# Substitutions in a minibinder against a Salegentibacter restriction endonuclease

A tyrosine, its aromatic ring set among aspartates and an asparagine, was the most distinctive residue of this site on a restriction endonuclease from Salegentibacter. The binder was a 67-residue minibinder that met the site with two helices. All structures and outcomes here are predictions from a model, and none was checked at the bench.

Target sequence: MVITRKKTLASSTLFPTEQSEVKPDEIFQDIFQSGNKKNPIKPLSIYDVDNLNPRLFEAFVAALYAKQGYQVYLTPFANDKGVDIVALNSQNNYLIQAKQSQSTVSNDAIQEVFTSKNYYSSHFSEDFQMTVLTNNKFGGSAKTLATSTNVELLDKDNLHSLLNEFPVSIKEVHQHEAQRLKRI

Starting binder: MSEEEREDFLSLREILMLRLSSLADRVERYLETGDPAIAEEIREVFRAAEEVMREFLEEVREILREQ

Structure prediction before any mutation:
């Protein structure tokens, strides 16, 4: 029900009571000697995200913000509030709409996040910065509206740079989708 | 095959399908528009798809060798 910086919803996940792991240095000593050939999970490229289904594109953006060090909440899918991801850290709180598009993004996406700001700010008693992120580009009307409403725009080039700096694997995308908040 | 190895193989398959779809979509747009910027993207996606396809096929060969 409530999206919050508090970890109340995260506390509903299974909570490991103890660590039964073998000490890391013992594990790594054996692995180095055996010549472990396990390949790392391949990160997504900018070319992969165009064809993620809509749920997974939102989860991808959540994973990307988590990689940057934010505490993230992925809102219920098809949320009428116009916000897909809430990203929090000690300095900034973001309301993010993830717009996967095959064409130039119009001003509708900016309007949706802007009208939702008061709801989130009031509900959580916090200030939020608004962001629209797309795998495509923004049209001139969208850029003009974003300037007047103080909405940050992150286009394909910005997304590409973020992905290069903060690699995200497809497994991480699925992990974030699995943690998507549910409607109450 | 371990559960982790199975997950890794399925992730490679998923990335392959994403890249092939991306390549096909860009080729279609290029045929419609002739935009040289799309042609450059096709070259980059082709190389990325080729790399993942090679890795995928090598995984299949390795599975067959273990039979």

Binder helix 1 ran past the target's Ile170 and His174, then Asp48, Asn51 and Leu52, to that tyrosine, Tyr47. Helix 2 also reached Tyr47 and offered acidic side chains to the target's Lys42. Each round made substitutions in the parent, meaning the best binder up to that point.

## Round 1: Ser22 to Ala, Arg43 to Glu

Changing Ser22 to Ala and Arg43 to Glu brought a predicted gain, and both were kept. On helix 1, Ala22 gave up serine's hydrogen bond to the backbone of target Tyr47, but still lay against that residue and kept its own backbone bond to target Asn51. Position 43, on helix 2, had no consistent partner before or after. The binder shifted, and the contacts do not explain the gain.

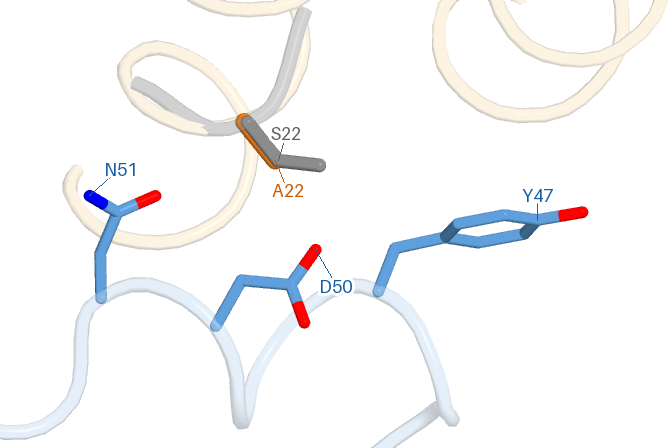
Ser22 to Ala, with the old side chain in gray, the new one in orange, and target Tyr47, Asp50 and Asn51 in blue. Each close-up shows one of several predicted models, with close polar atoms joined by dashes; the text follows the consensus of the predictions, so the two can differ.

## Round 2: Glu7 to Ala, Leu18 to Arg, Val52 to Phe

With Glu7 to Ala, Leu18 to Arg and Val52 to Phe, the design was far less likely to bind, by the model, and could not be placed reliably. Leu18 had nestled against target Asp48, Asn51 and Leu52, while Glu7 grazed Lys171 and Val52 touched Lys42. A long, charged arginine may have fitted leucine's spot poorly, though it was not tested alone.

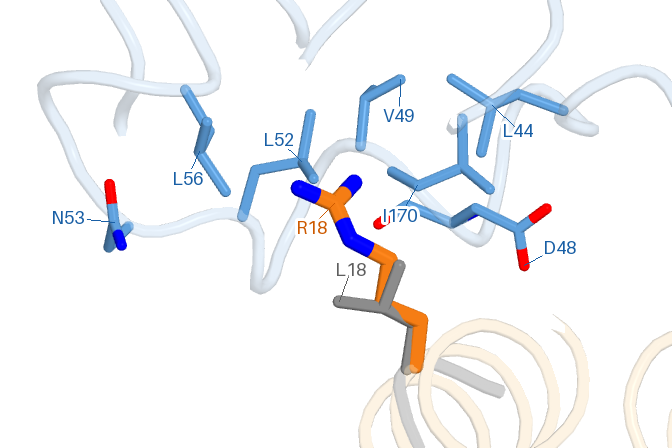
Leu18 to Arg, overlaid on the parent's pose near target Asp48, Leu52 and Ile170.

## Round 3: Ile15 to Leu, Ser21 to Met, Glu55 to Asp

The combination of Ile15 to Leu, Ser21 to Met and Glu55 to Asp was superior by the score and became the parent. On helix 1, Leu15 retained contact with target Lys42 but lost Ile170, and Met21 rested on target Asn51 as serine had. On helix 2, the shorter Asp55 kept the salt bridge to target Lys42 and added a hydrogen bond to Asn39.

Elsewhere, binder Arg19 gained a hydrogen bond to the backbone of target Pro43, and binder Glu41 settled against Tyr47. Binder Ala22 lost its bond to Asn51, and Glu51 its bridge to Lys42. No single substitution can take the credit.

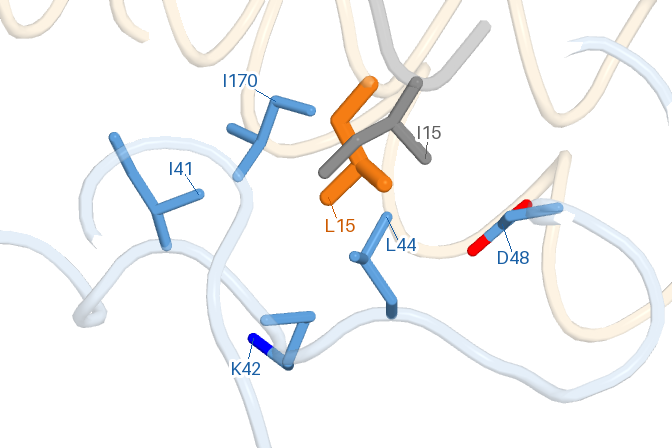
Ile15 to Leu, with target Ile41, Lys42 and Ile170.

## Round 4: Asp25 to Asn

Swapping Asp25 to Asn on helix 1 left the prediction about level, so the parent stayed. Both side chains hydrogen-bonded to target Asn51, suggesting that this contact needed no charge. Binder Asp55 lost its bond to target Asn39 at no evident cost.

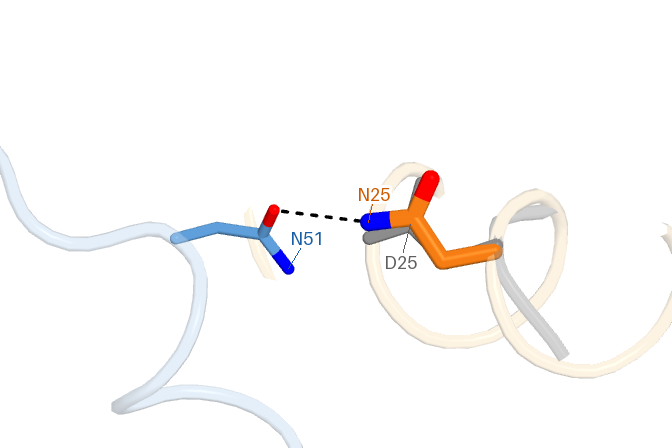
Asp25 to Asn beside target Asn51, with the parent overlaid on the new pose.

## Round 5: Asp25 to Asn, Arg26 to His, Ile42 to Val

Together, Asp25 to Asn, Arg26 to His and Ile42 to Val roughly tied with the parent and were not kept. Asn25 again bonded to target Asn51, and position 42 had no regular target contact. His26 still leaned on target Tyr47 but lost both arginine's salt bridge to Asp50 and its closeness to the like-charged Lys156. Those effects may have cancelled.

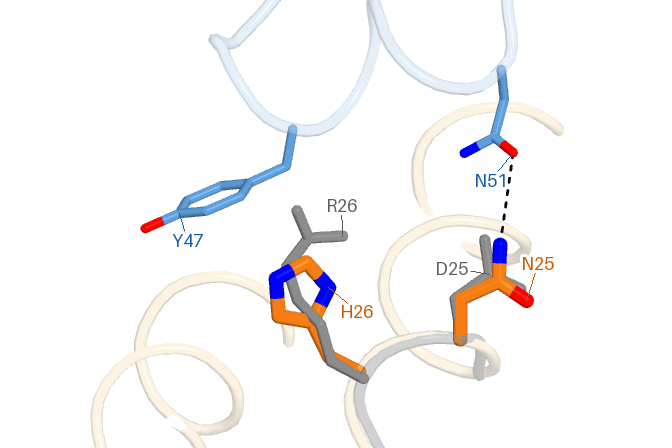
Arg26 to His and Asp25 to Asn, with target Tyr47 and Asn51.

## Round 6: Glu14 to Val

On its own, Glu14 to Val produced a predicted loss and was dropped. Valine still touched target Ile170 and His174 from helix 1, but could not make glutamate's hydrogen bond to His174. The binder shifted, and its Asp8 met target Ile41. The missing bond is a plausible cause, as is valine's weaker preference for helices.

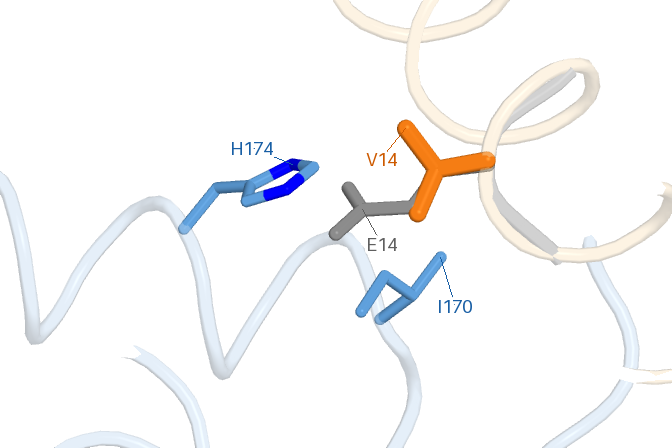
Glu14 to Val next to target Ile170 and His174.

## Round 7: Arg19 to Gln, Arg26 to Tyr

The variant carrying Arg19 to Gln and Arg26 to Tyr was far inferior by the score, with no dependable pose. Arg19 had formed a salt bridge with target Asp48 and bonded to the Pro43 backbone, while Arg26 had paired with Asp50. Since round 5 tolerated losing Arg26, Arg19 seems the greater loss, although a bulky Tyr26 could also have hurt.

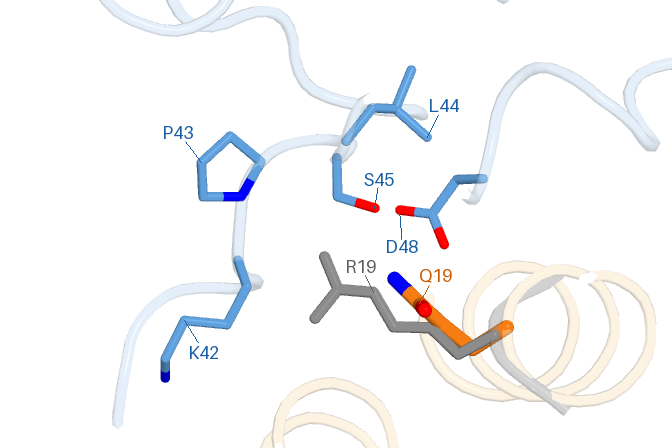
Arg19 to Gln, overlaid on the parent's pose near target Pro43 and Asp48.

## Round 8: Glu51 to Asp

Shortening Glu51 to Asp made no real difference by the score, and the parent stood. Either acid on helix 2 only brushed target Lys42, so there was probably little to lose.

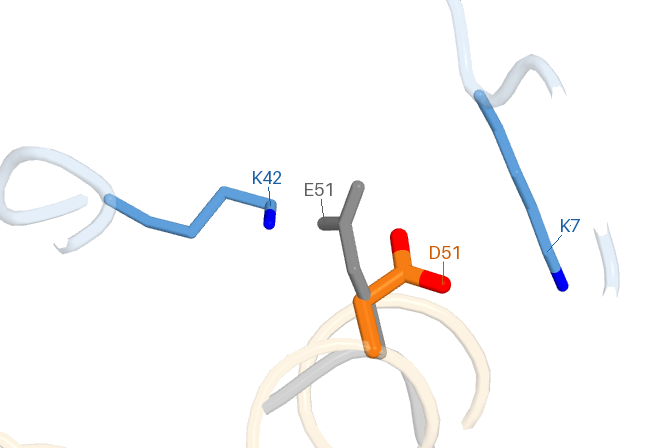
Glu51 to Asp, with target Lys7 and Lys42.

## Round 9: Ser11 to Gln

After Ser11 to Gln, the design was about as likely to bind, by the model, and serine was retained. From helix 1, serine had touched only target Lys171, whereas glutamine also reached Ile41 and Ile170. Binder Asp8 picked up Ile41 too, yet the wider contact did not improve the prediction.

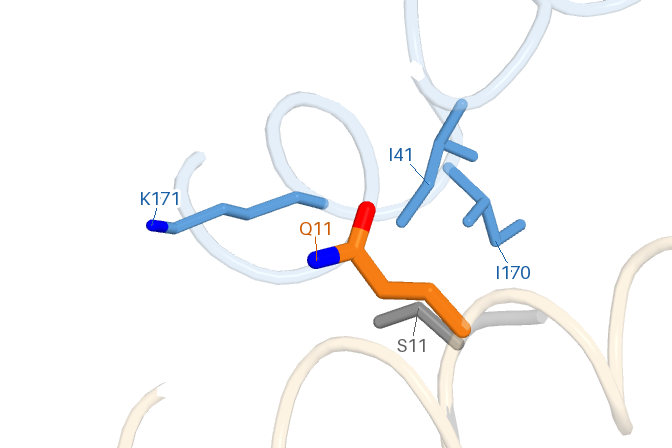
Ser11 to Gln among target Ile41, Ile170 and Lys171.

## Round 10: Asp8 to Lys, Ala22 to Asp, Glu41 to Gln

A large predicted loss followed Asp8 to Lys, Ala22 to Asp and Glu41 to Gln, and the binder's placement became uncertain. Asp8 had formed a salt bridge with target Lys171, which a lysine would be expected to repel. Ala22 and Glu41 had both lain against target Tyr47, where Asp22 may have forced a charge into a tight space.

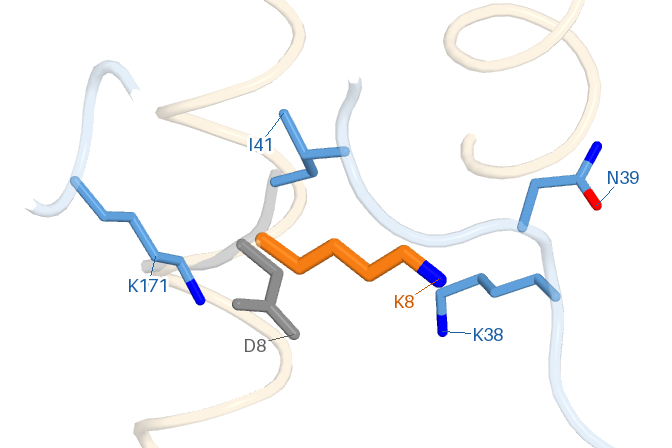
Asp8 to Lys, overlaid on the parent's pose near target Lys38, Ile41 and Lys171.

## Round 11: Leu18 to Tyr, Arg19 to Asp, Met21 to Glu

Leu18 to Tyr, Arg19 to Asp and Met21 to Glu made binding much less likely, by the model, and no trustworthy complex emerged. The old residues had covered target Asp48, Asn51 and Leu52. Two new acids near Asp48 probably turned attraction into repulsion, and the tyrosine may have added crowding.

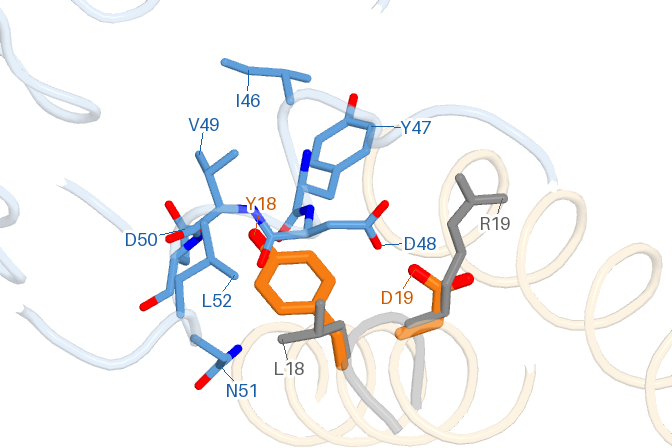
Leu18 to Tyr and Arg19 to Asp, overlaid on the parent's pose by target Asp48, Asn51 and Leu52.

## Round 12: Leu15 to Glu, Asp55 to Tyr, Glu59 to Val

Substituting Leu15 to Glu, Asp55 to Tyr and Glu59 to Val gave a greatly inferior design by the score. Glu15 still touched target Lys42, but positions 55 and 59 traded salt bridges with target Lys42 and Lys38 for contacts with Phe28, Ile31 and Phe32. The binder moved, and although its Glu51 regained Lys42, its Arg26 lost target Asp50 and its Glu44 no longer hydrogen-bonded to Tyr47. The new hydrophobic contacts apparently did not compensate.

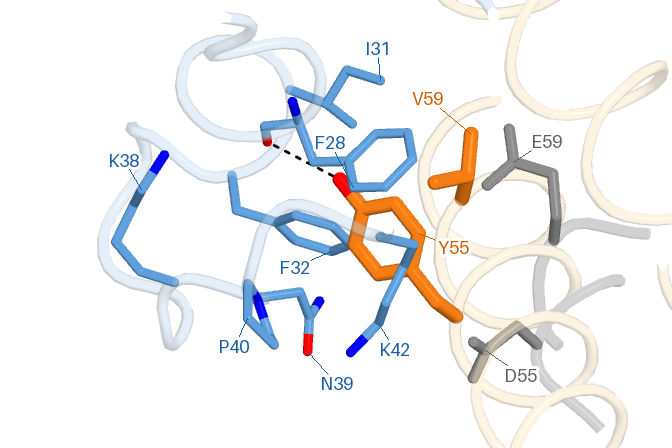
Asp55 to Tyr and Glu59 to Val, with target Phe28, Ile31, Phe32, Lys38 and Lys42.

## Round 13: Val45 to Thr

The single substitution Val45 to Thr made the design more likely to bind, by the model, and was carried forward. Both residues sat on helix 2 against target Tyr47, so the contacts leave the gain unexplained. Threonine has nearly valine's shape, and its hydroxyl may simply have suited the polar surroundings.

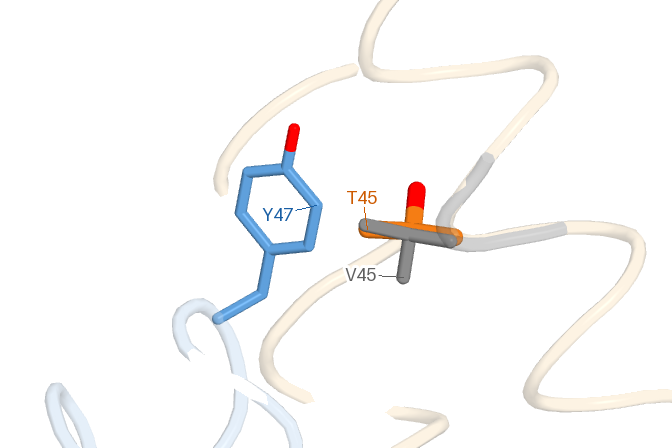
Val45 to Thr beside target Tyr47.

## Round 14: Glu5 to Gln

Glu5 to Gln was essentially neutral by the score and was not adopted. Near the start of helix 1, glutamate had only skimmed target Lys38, and glutamine found no lasting partner. Binder Leu12 gained contact with target Ile41, while Glu59 stopped packing against Lys38.

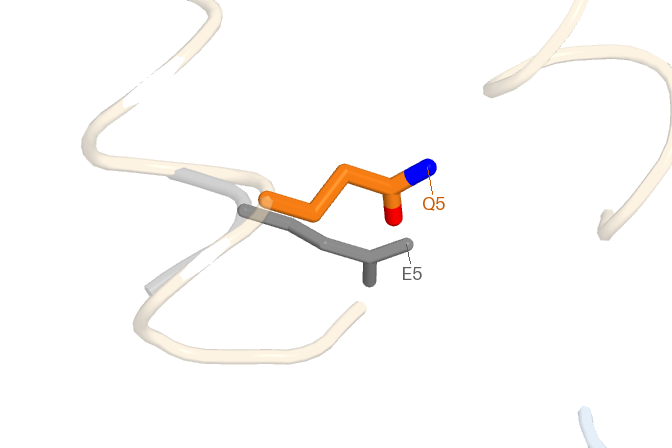
Glu5 to Gln, with no target residue near enough to be drawn.

## Round 15: Leu18 to Thr, Arg19 to Tyr

Pairing Leu18 to Thr with Arg19 to Tyr caused a steep predicted loss and left the pose unresolved. Threonine offers less hydrophobic reach toward target Leu52, and tyrosine cannot replace arginine's salt bridge to target Asp48. Either could have been responsible.

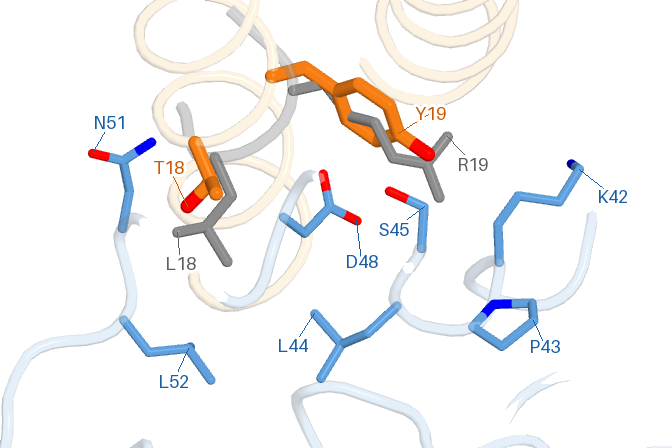
Arg19 to Tyr and Leu18 to Thr, overlaid on the parent's pose near target Pro43, Asp48 and Leu52.

## Round 16: Glu14 to Gln, Leu18 to Gln

By the model, Glu14 to Gln with Leu18 to Gln was far less likely to bind, and it had no convincing placement. Gln14 could in principle still hydrogen-bond to target His174, so suspicion falls more on putting a polar amide where Leu18 had met target Leu52.

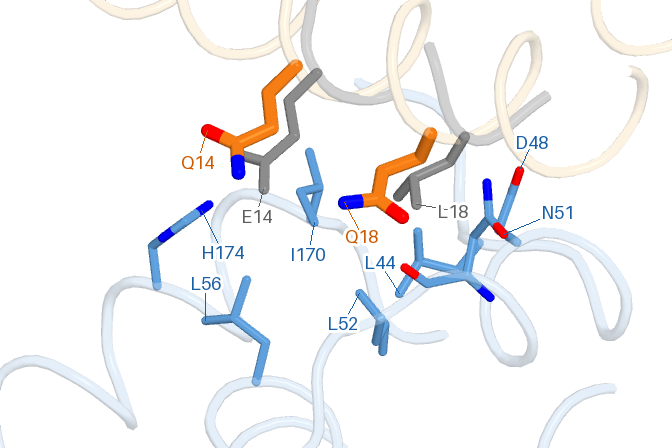
Glu14 to Gln and Leu18 to Gln, with target Asp48, Leu52, Ile170 and His174.

## Round 17: Glu14 to Tyr, Leu18 to Asn, Glu41 to Tyr

The set of Glu14 to Tyr, Leu18 to Asn and Glu41 to Tyr proved much inferior by the score. In a shifted pose, Tyr14 hydrogen-bonded to the backbone of target Asn53 instead of to His174. Asn18 bonded to the backbone of target Asn51 but left Asp48 and Leu52, and Tyr41 lost hold of Tyr47. Early helix 1 gained contacts, but binder Leu15, Arg19 and Met21 each lost one, suggesting a loosened center.

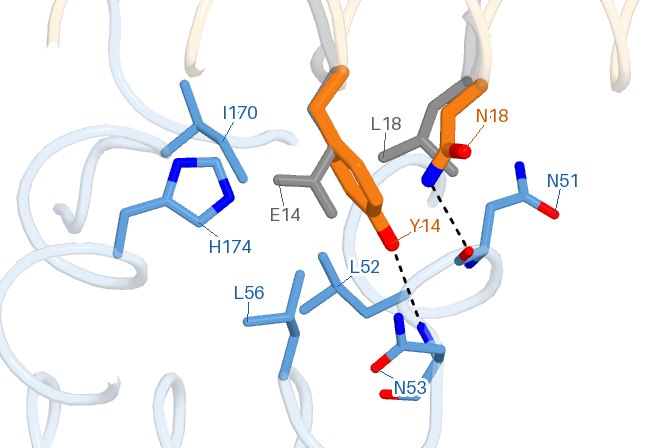
Glu14 to Tyr and Leu18 to Asn, with target Asn51, Asn53 and His174.

## Round 18: Leu18 to Arg, Glu41 to Tyr

Combining Leu18 to Arg and Glu41 to Tyr led to a heavy predicted loss, without a reliable pose. The old residues had lain against target Leu52 and Tyr47, respectively. As in round 2, a charge in leucine's place is a plausible but unisolated cause.

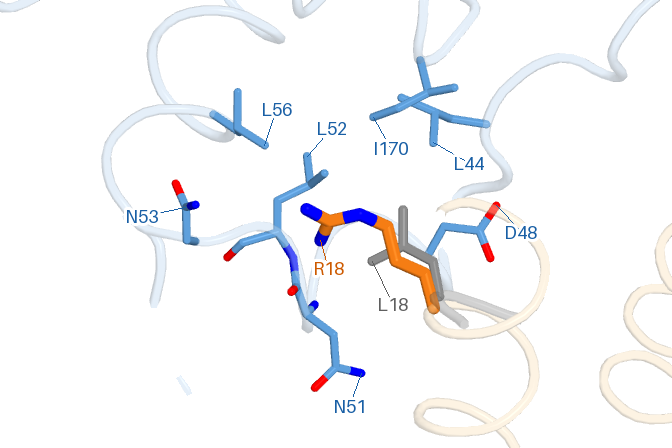
Leu18 to Arg, overlaid on the parent's pose by target Asp48, Asn51 and Leu52.

## The resulting design

The best design was the parent from round 13, carrying Ile15 to Leu, Ser21 to Met, Ser22 to Ala, Arg43 to Glu, Val45 to Thr and Glu55 to Asp. It was far superior to the start by the score, with a confidently predicted interface.

Final binder: MSEEEREDFLSLRELLMLRLMALADRVERYLETGDPAIAEEIEETFRAAEEVMRDFLEEVREILREQ

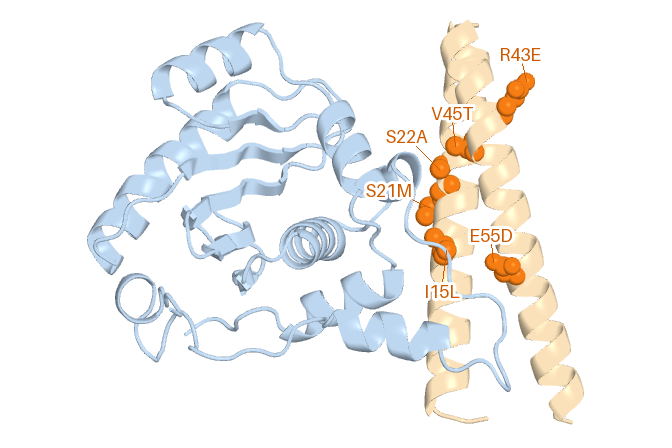
The final complex, with the target in pale blue, the binder in pale orange and the substituted side chains as orange spheres.

## What this target wants from a binder

The predictions favored a central pair on helix 1: an aliphatic Leu18 against target Asp48, Asn51 and Leu52, and a positive Arg19 reaching Asp48 and the Pro43 backbone. Every variant that replaced either fared far worse, though always with other substitutions present.

Around target Tyr47, they favored a small Ala22 and a polar Thr45, alongside binder Arg26, Glu41 and Glu44; only Thr45's benefit was isolated. The best design also had hydrogen-bonding side chains at binder positions 14 and 25, for target His174 and Asn51, and acids at 8, 55 and 59, for target Lys171, Lys42 and Lys38. Binder positions 5, 11, 25 and 51 tolerated the polar swaps tried.

The predictions argued against valine at 14 and, less directly, against polar or aromatic residues at 18, removing the charge at 19, or trading the helix 2 salt bridges for hydrophobic contact.